Substitutions in a minibinder against ribose 5-phosphate isomerase B

Target, ribose 5-phosphate isomerase B from Treponema: MKIGFGSDHSGVALKHILMEHVRNKGYECVDYGAADSKVPANYAEFGLKVAEAIKSQEVEKGVMVCGSGVGISLAANKVPGVRAAACSEPCTAKLAVEHSDINAVAMGVCIVGPEEAKMIVDAFLDARFEGGVYTERVDTLSAIERKYGK

Starting binder, 65 residues: GEIDEARDLFEKIKDDEKFKEDGEYGLELIEDYESQENEYLKEEYYQPVYSFYEYAERIYERLNS

Here is the predicted structure of the unmutated complex.
């Protein structure tokens, strides 16, 4: 299973810490940038790259970092089939998978530290969609997407 | 100043076994900020959701809870 990673310039350090953690869990990691914390990087560009990688099935899931996680998740959500959530604690990430079948998680620099960021990513990767009543809710998201996506 | 105070807190955090990596990460962020030549990026680092000191203080409180 391949996990895609993206960040703006502010998220480079945390992104690399998370890549090492996820690699140690046995996943293959693909880094879509940004590469250098000292070069301005638009979070929207890298949210798009991760989301396109998910849509094309180059990776199964995405992990993203920017100032708050909000902007990069908004960008990723513009790509059909991508469901990204900005999470600041593991409970939110777990429930987002279980209830909403997210395939990408985002978080913020100086909001979460590496310890909590690893817990968020673990919750995201370890949780499974519950199906049942939540299938209809996810189908509604897909229907909304189809209505405006062409 | 406030960055020096944040650095001092991250050094203390680094000495804790559970939060060592959080302390190291915070010190790396400060180093990146101090070595930054791009004024736009430097201003962005200084005005995040939490300042370096606020972020360090929040982690330090978890260490003591």
């Amino acid at each position: 299973m391949k996990i895609g990673f993206g960040s703006d310039h502010s998220g480079v350090a945390l992104k690399h810490i998370l890549m090492e953690h996820v690699r140690n869990k046995g996943y293959e990691c693909v880094d879509y940038g940004a590469a250098d914390s000292k070069v301005p990087a638009n979070y929207a560009e890298f949210g798009l790259k991760v989301a396109e990688a998910i849509k094309s099935q180059e990776v199964e899931k995405g992990v993203m970092v920017c100032g708050s996680g909000v902007g990069i998740s908004l960008a990723a959500n513009k790509v059909p089939g991508v469901r990204a959530a900005a999470c600041s604690e593991p409970c939110t990430a777990k429930l987002a998978v279980e209830h909403s079948d997210i395939n990408a998680v985002a978080m913020g620099v100086c909001i979460v530290g590496p310890e909590e960021a690893k817990m968020i990513v673990d919750a995201f990767l370890d949780a499974r969609f519950e199906g049942g009543v939540y299938t209809e809710r996810v189908d509604t998201l897909s229907a909304i997407e189809r209505k405006y996506g062409k | 100043g406030e960055i020096d105070e944040a650095r001092d807190l991250f050094e203390k955090i680094k000495d804790d076994e559970k939060f060592k990596e959080d302390g190291e990460y915070g010190l790396e962020l400060i180093e990146d900020y101090e070595s930054q030549e791009n004024e736009y990026l430097k201003e962005e680092y200084y005005q995040p959701v939490y300042s370096f000191y606020e972020y360090a203080e929040r982690i330090y409180e978890r260490l003591n809870s």

The target site comprises helical residues H9, S10, A13, L14, I17, P114, E115 and K118, and loop residues S37, K38, P40 and V109 through G113. All structures and binding effects here are computed estimates, awaiting experimental confirmation. Each candidate is made from, and compared with, the template: the best binder so far, initially the starting sequence.

1. Problem: Assume E21Q and E44D are introduced. Is binding predicted to drop? Solution: Yes, it is predicted to drop. Binder helix 2 loses a charge and helix 3 gets a shorter acid, but neither template nor candidate docks convincingly, so contacts offer no explanation.

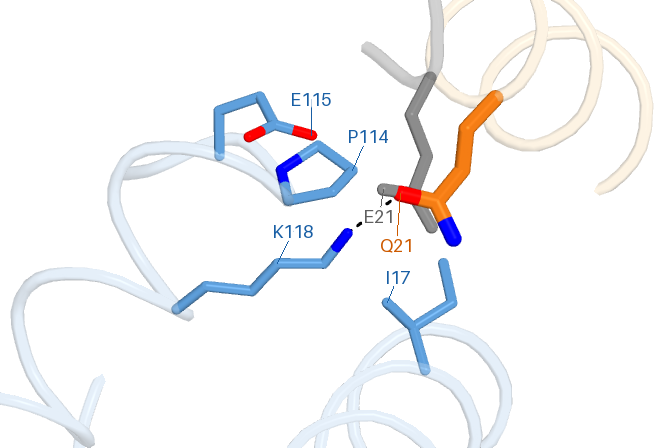
E21Q near target I17, P114, E115 and K118, with the old side chain gray, the new one orange and target residues blue. These views use one predicted model apiece and draw its polar contacts as dashes; the text counts only contacts that most of the models share.

2. Problem: Does the P48I, Y55I candidate show enhanced predicted affinity? Solution: Yes, greatly enhanced. A well-defined pose appears, with I48 against target S10 and V109, and I55 against target V112. Removing proline may steady helix 3, and both isoleucines offer nonpolar surface to valines, though their contributions cannot be separated. This becomes the template.

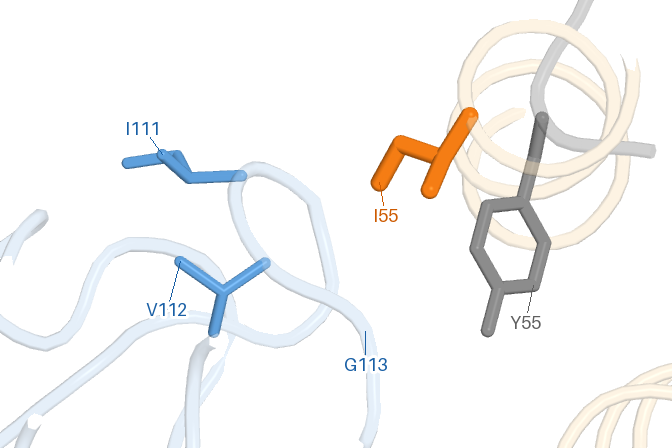
Y55I near target I111, V112 and G113, with the old binder laid onto the new pose.

3. Problem: Evaluate the effect of Y25W, E44R and F52L on affinity. Solution: Predicted affinity decreases sharply, and docking becomes uncertain. In the template, Y25 of helix 2 covers target A13, L14, I17 and P114; on helix 3, E44 hydrogen-bonds to target H9 and F52 lies over target G113 and P114. Added bulk, reversed charge or the lost ring could each be responsible.

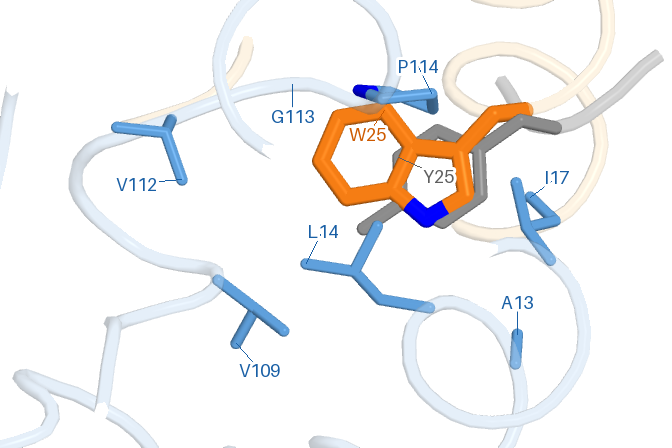
Y25W amid target A13, L14, I17, V109 and P114.

4. Problem: Could N38D with Q47F boost affinity? Solution: Yes, the model expects stronger binding. Binder loop position 38 makes no lasting contact either way. On helix 3, F47 reaches target C110, which Q47 did not. An aromatic ring suits cysteine's hydrophobic side chain and plausibly helps, although it is not tested alone. Both substitutions enter the template.

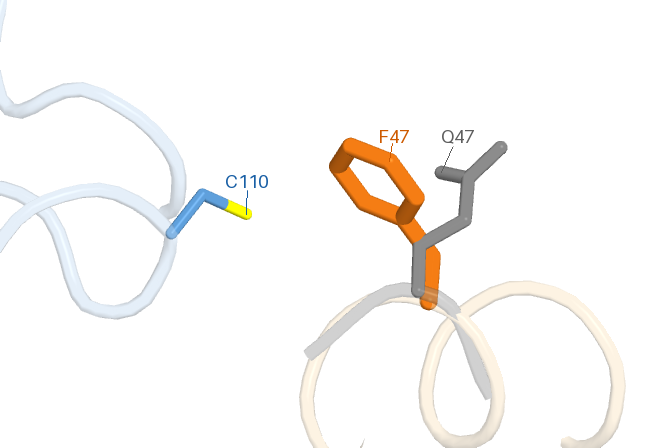
Q47F beside target C110.

5. Problem: Is my colleague right that G26S, L41Y and I55F together weaken binding? Solution: The prediction agrees, by a wide margin. Binder G26 has no persistent contact, while L41 on helix 3 rests against target H9 and P40, and I55 against target V112. The candidate has no reliable pose, perhaps because the larger rings crowd those spots.

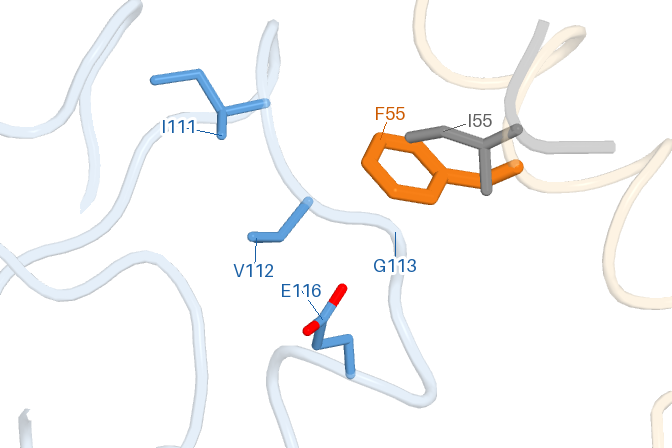
I55F near target I111, V112, G113 and E116.

6. Problem: Tell me whether S35W with Q36T affects binding. Solution: It seems to: predicted binding weakens. At the end of helix 2, W35 touches target K38, as serine did. In the adjoining loop, T36 loses glutamine's glancing contact with target S37 and K38. Such small contact changes leave the cause unclear.

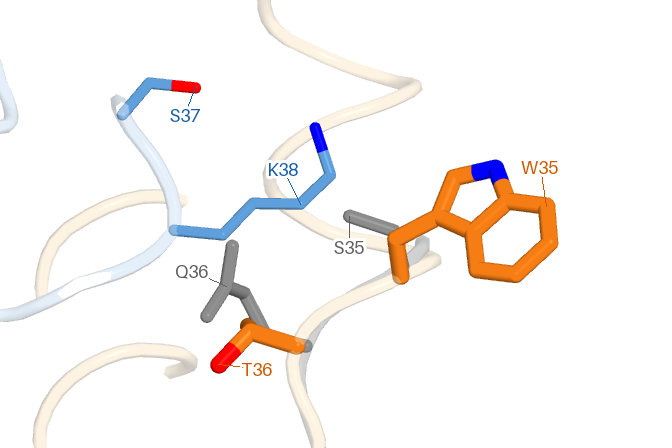
S35W and Q36T near target S37 and K38.

7. Problem: Assume Y45H and I48M are introduced. Is binding predicted to drop? Solution: Yes, steeply. Y45 on helix 3 hydrogen-bonds to the backbone of target H9 and S37 and packs against these and S10; the shorter histidine only grazes S37. M48 keeps target S10 but loses V109. Binder Y25 also leaves target A13 and L14, and new contacts by binder D22 and L41 apparently cannot compensate.

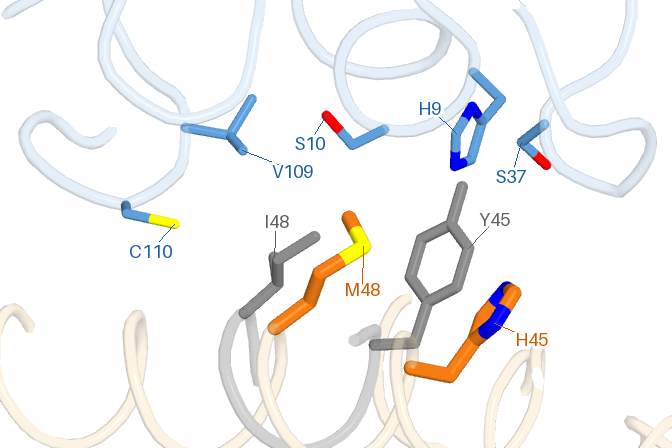
Y45H and I48M with target H9, S10, S37, V109 and C110.

8. Problem: Does the Q36L candidate show enhanced predicted affinity? Solution: No, diminished. Leucine packs against target K38, which glutamine only brushed, and binder S35 gains a hydrogen bond to that lysine, while binder Y45 loses its packing against target S10. This mixed exchange does not clearly explain the decline.

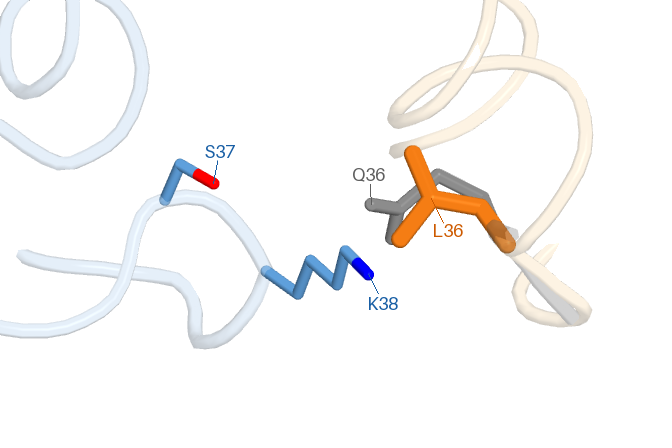
Q36L near target S37 and K38.

9. Problem: Evaluate the effect of F52N on affinity. Solution: Computed affinity decreases. Asparagine trades phenylalanine's cover of target G113 and P114 for a hydrogen bond to the target V109 backbone. Other contacts shift too: binder D22 engages target P114 and E115, while binder E21, D32 and S35 lose contacts. A flat ring probably suits this glycine-proline surface better than a small amide.

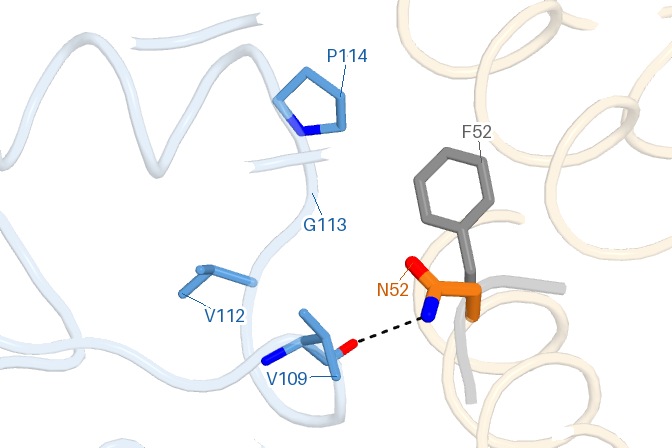
F52N with target V109, V112, G113 and P114.

10. Problem: Could E28M with D32E boost affinity? Solution: No, binding is expected to fall substantially. Both helix 2 positions keep their partners: M28 touches target A13, and E32 hydrogen-bonds to target S37. However, binder Y25 loses target A13 and L14, and binder E21 moves from target I17 to P114. The substitutions may shift the helix off its hydrophobic patch.

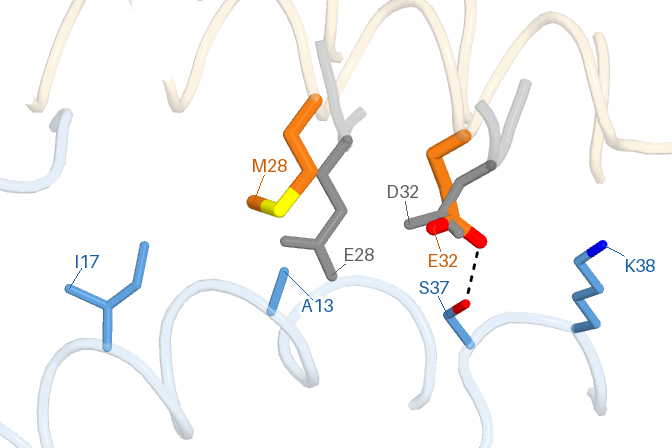
D32E and E28M with target A13, I17, S37 and K38.

11. Problem: My colleague thinks the D22Y, Q36H, F52I candidate binds more poorly. Do you agree? Solution: Yes, far more poorly in the model, which finds no dependable pose. Binder D22 on helix 2 only skims target P114 and E115, and Q36 is similarly peripheral. Losing F52's ring from target G113 and P114 is a plausible cause, though not isolated here.

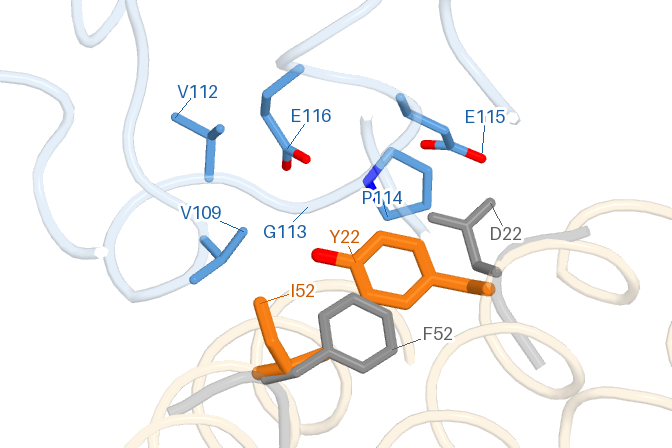
D22Y and F52I near target V109 and V112 through E116.

12. Problem: Tell me whether E44N affects binding. Solution: It seems to: predicted binding weakens greatly. Asparagine keeps the hydrogen bond to target H9 but loses glutamate's packing against it. Glutamate's reach, its negative charge or both may matter beside this histidine.

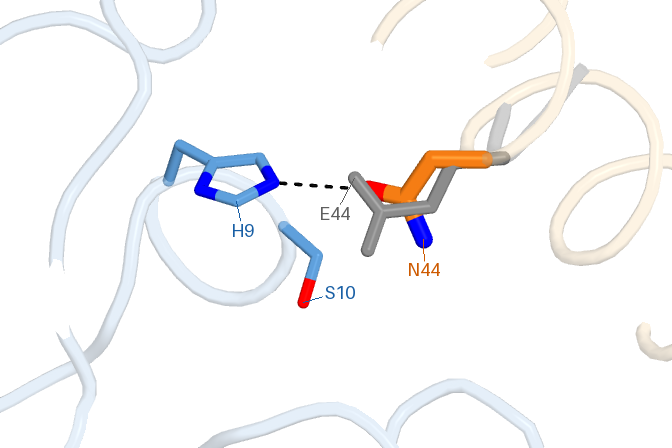
E44N beside target H9 and S10.

13. Problem: Assume E44D and F47N are introduced. Is binding predicted to drop? Solution: Yes, considerably. D44 keeps the charge and the hydrogen bond to target H9, but no longer packs there. Small, polar N47 loses target C110. Either loss could contribute.

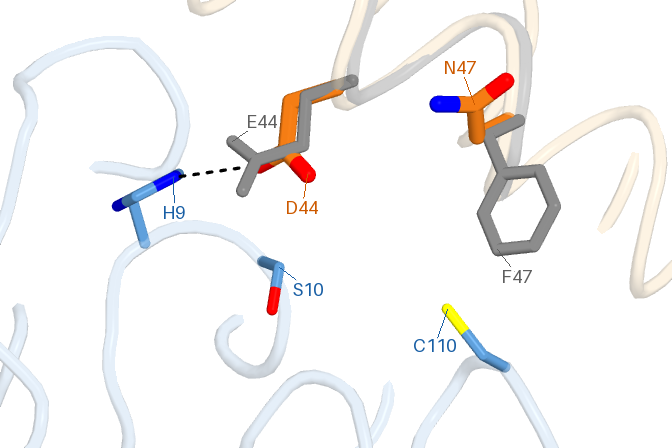
E44D and F47N with target H9, S10 and C110.

14. Problem: Does the I55F candidate show enhanced predicted affinity? Solution: No, greatly diminished. Replacing the isoleucine against target V112 is enough to leave docking unresolved. The starting binder, with tyrosine here, also lacks a clear pose, suggesting that aromatic rings fit this spot badly.

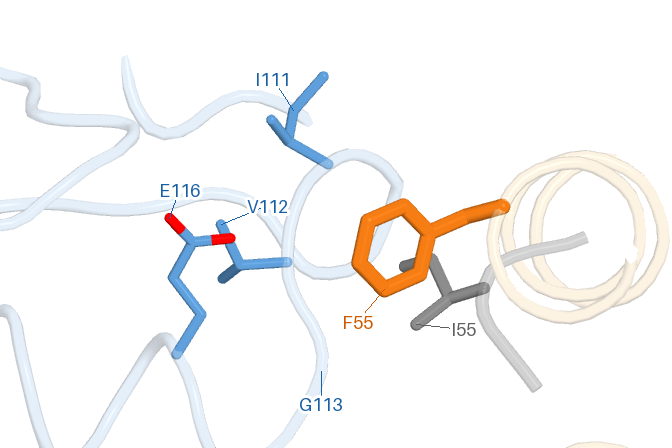
I55F beside target I111, V112, G113 and E116.

15. Problem: Evaluate the effect of D22M and L41Q on affinity. Solution: Modelled affinity decreases sharply, and no stable placement emerges. Binder D22 contacts the target only lightly, whereas L41 sits against target H9 and P40. Polar glutamine may suit those rings less well, but D22M could share responsibility.

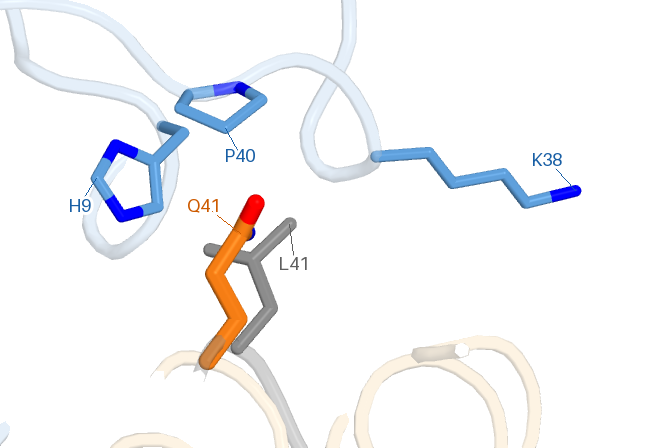
L41Q near target H9, K38 and P40.

16. Problem: Could Y25W boost affinity? Solution: No, predicted binding falls heavily. This substitution alone unsettles the pose. Tyrosine fits against target A13, L14, I17 and P114, where tryptophan's broader double ring is probably too bulky.

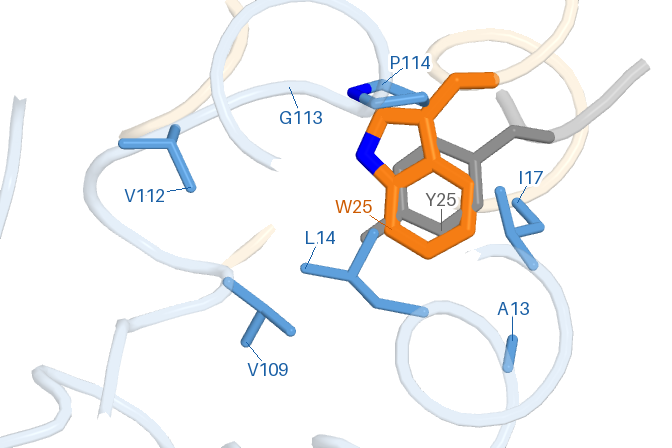
Y25W with target A13, L14, I17, V109 and P114.

17. Problem: Is it true, as my colleague thinks, that D32I weakens binding? Solution: No, stronger binding is predicted. On helix 2, isoleucine replaces aspartate's hydrogen bond to target S37 with packing against it. Bringing a charged group into an interface costs hydration, so nonpolar contact may be the better bargain. D32I joins the template.

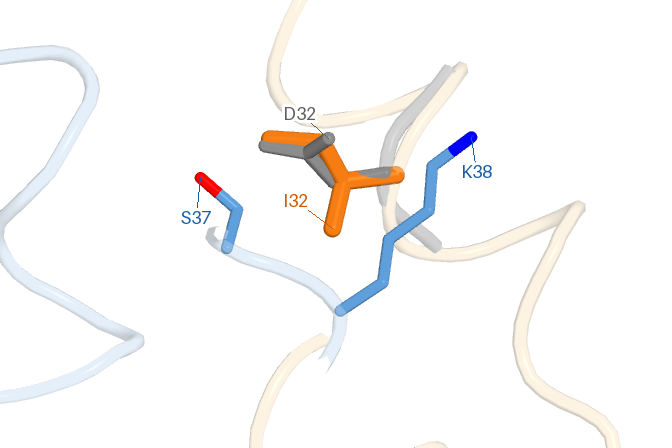
D32I beside target S37 and K38.

18. Problem: Tell me whether Q36L, Y50M and E54R together affect binding. Solution: They seem to: predicted binding improves. L36 packs against target K38, binder S35 hydrogen-bonds to it, and binder Y45 loses its packing on target S10, all as in candidate 8, which fared worse. Helix 3 positions 50 and 54 make no sustained target contact before or after. Contacts therefore do not explain the gain; those two substitutions or the I32 background may matter. All three are kept.

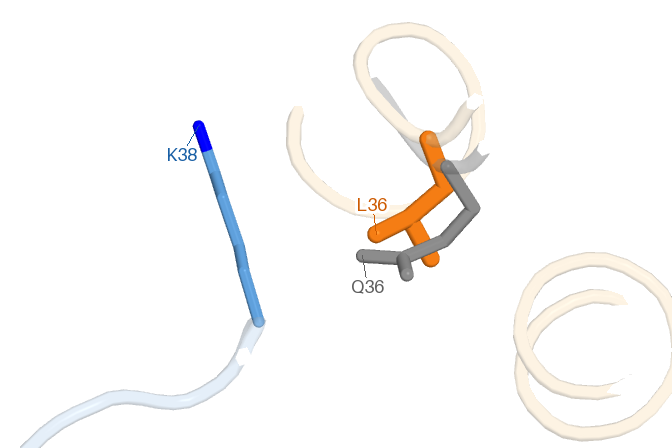
Q36L beside target K38.

Candidate 18 is the overall best, with a confidently modelled interface and far better predicted binding than the start. It carries D32I, Q36L, N38D, Q47F, P48I, Y50M, E54R and Y55I.

Final binder: GEIDEARDLFEKIKDDEKFKEDGEYGLELIEIYESLEDEYLKEEYYFIVMSFYRIAERIYERLNS

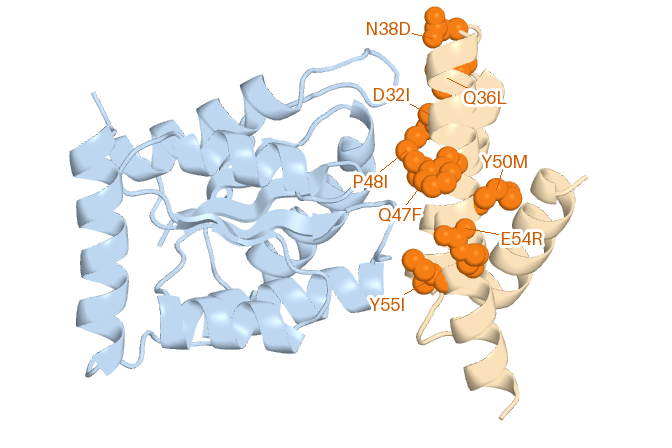
The final complex, target pale blue and binder pale orange, with side chains that differ from the start as orange spheres.

For this target, the predictions favor closely fitted, largely nonpolar packing. Binder helix 2 wants tyrosine at 25 over target A13, L14, I17 and P114, and isoleucine at 32 against target S37. Helix 3 does best with aliphatic L41, I48 and I55 against target P40, V109 and V112 respectively, and aromatic F47 and F52 against target C110 and G113/P114. Support for positions 41, 47 and 48 comes only from combined substitutions.

The favored polar anchors are binder E44, bonded to target H9, and binder Y45, reaching the backbone of target H9 and S37. Salt bridges from binder E21 to target K118 and binder R62 to target E115 complete the model, though their contributions are untested.

The predictions argue against tryptophan at 25, aromatics at 55, shorter side chains at 44, loss of the ring at 52 and probably proline at 48. Leucine at 36 is favored only in combination.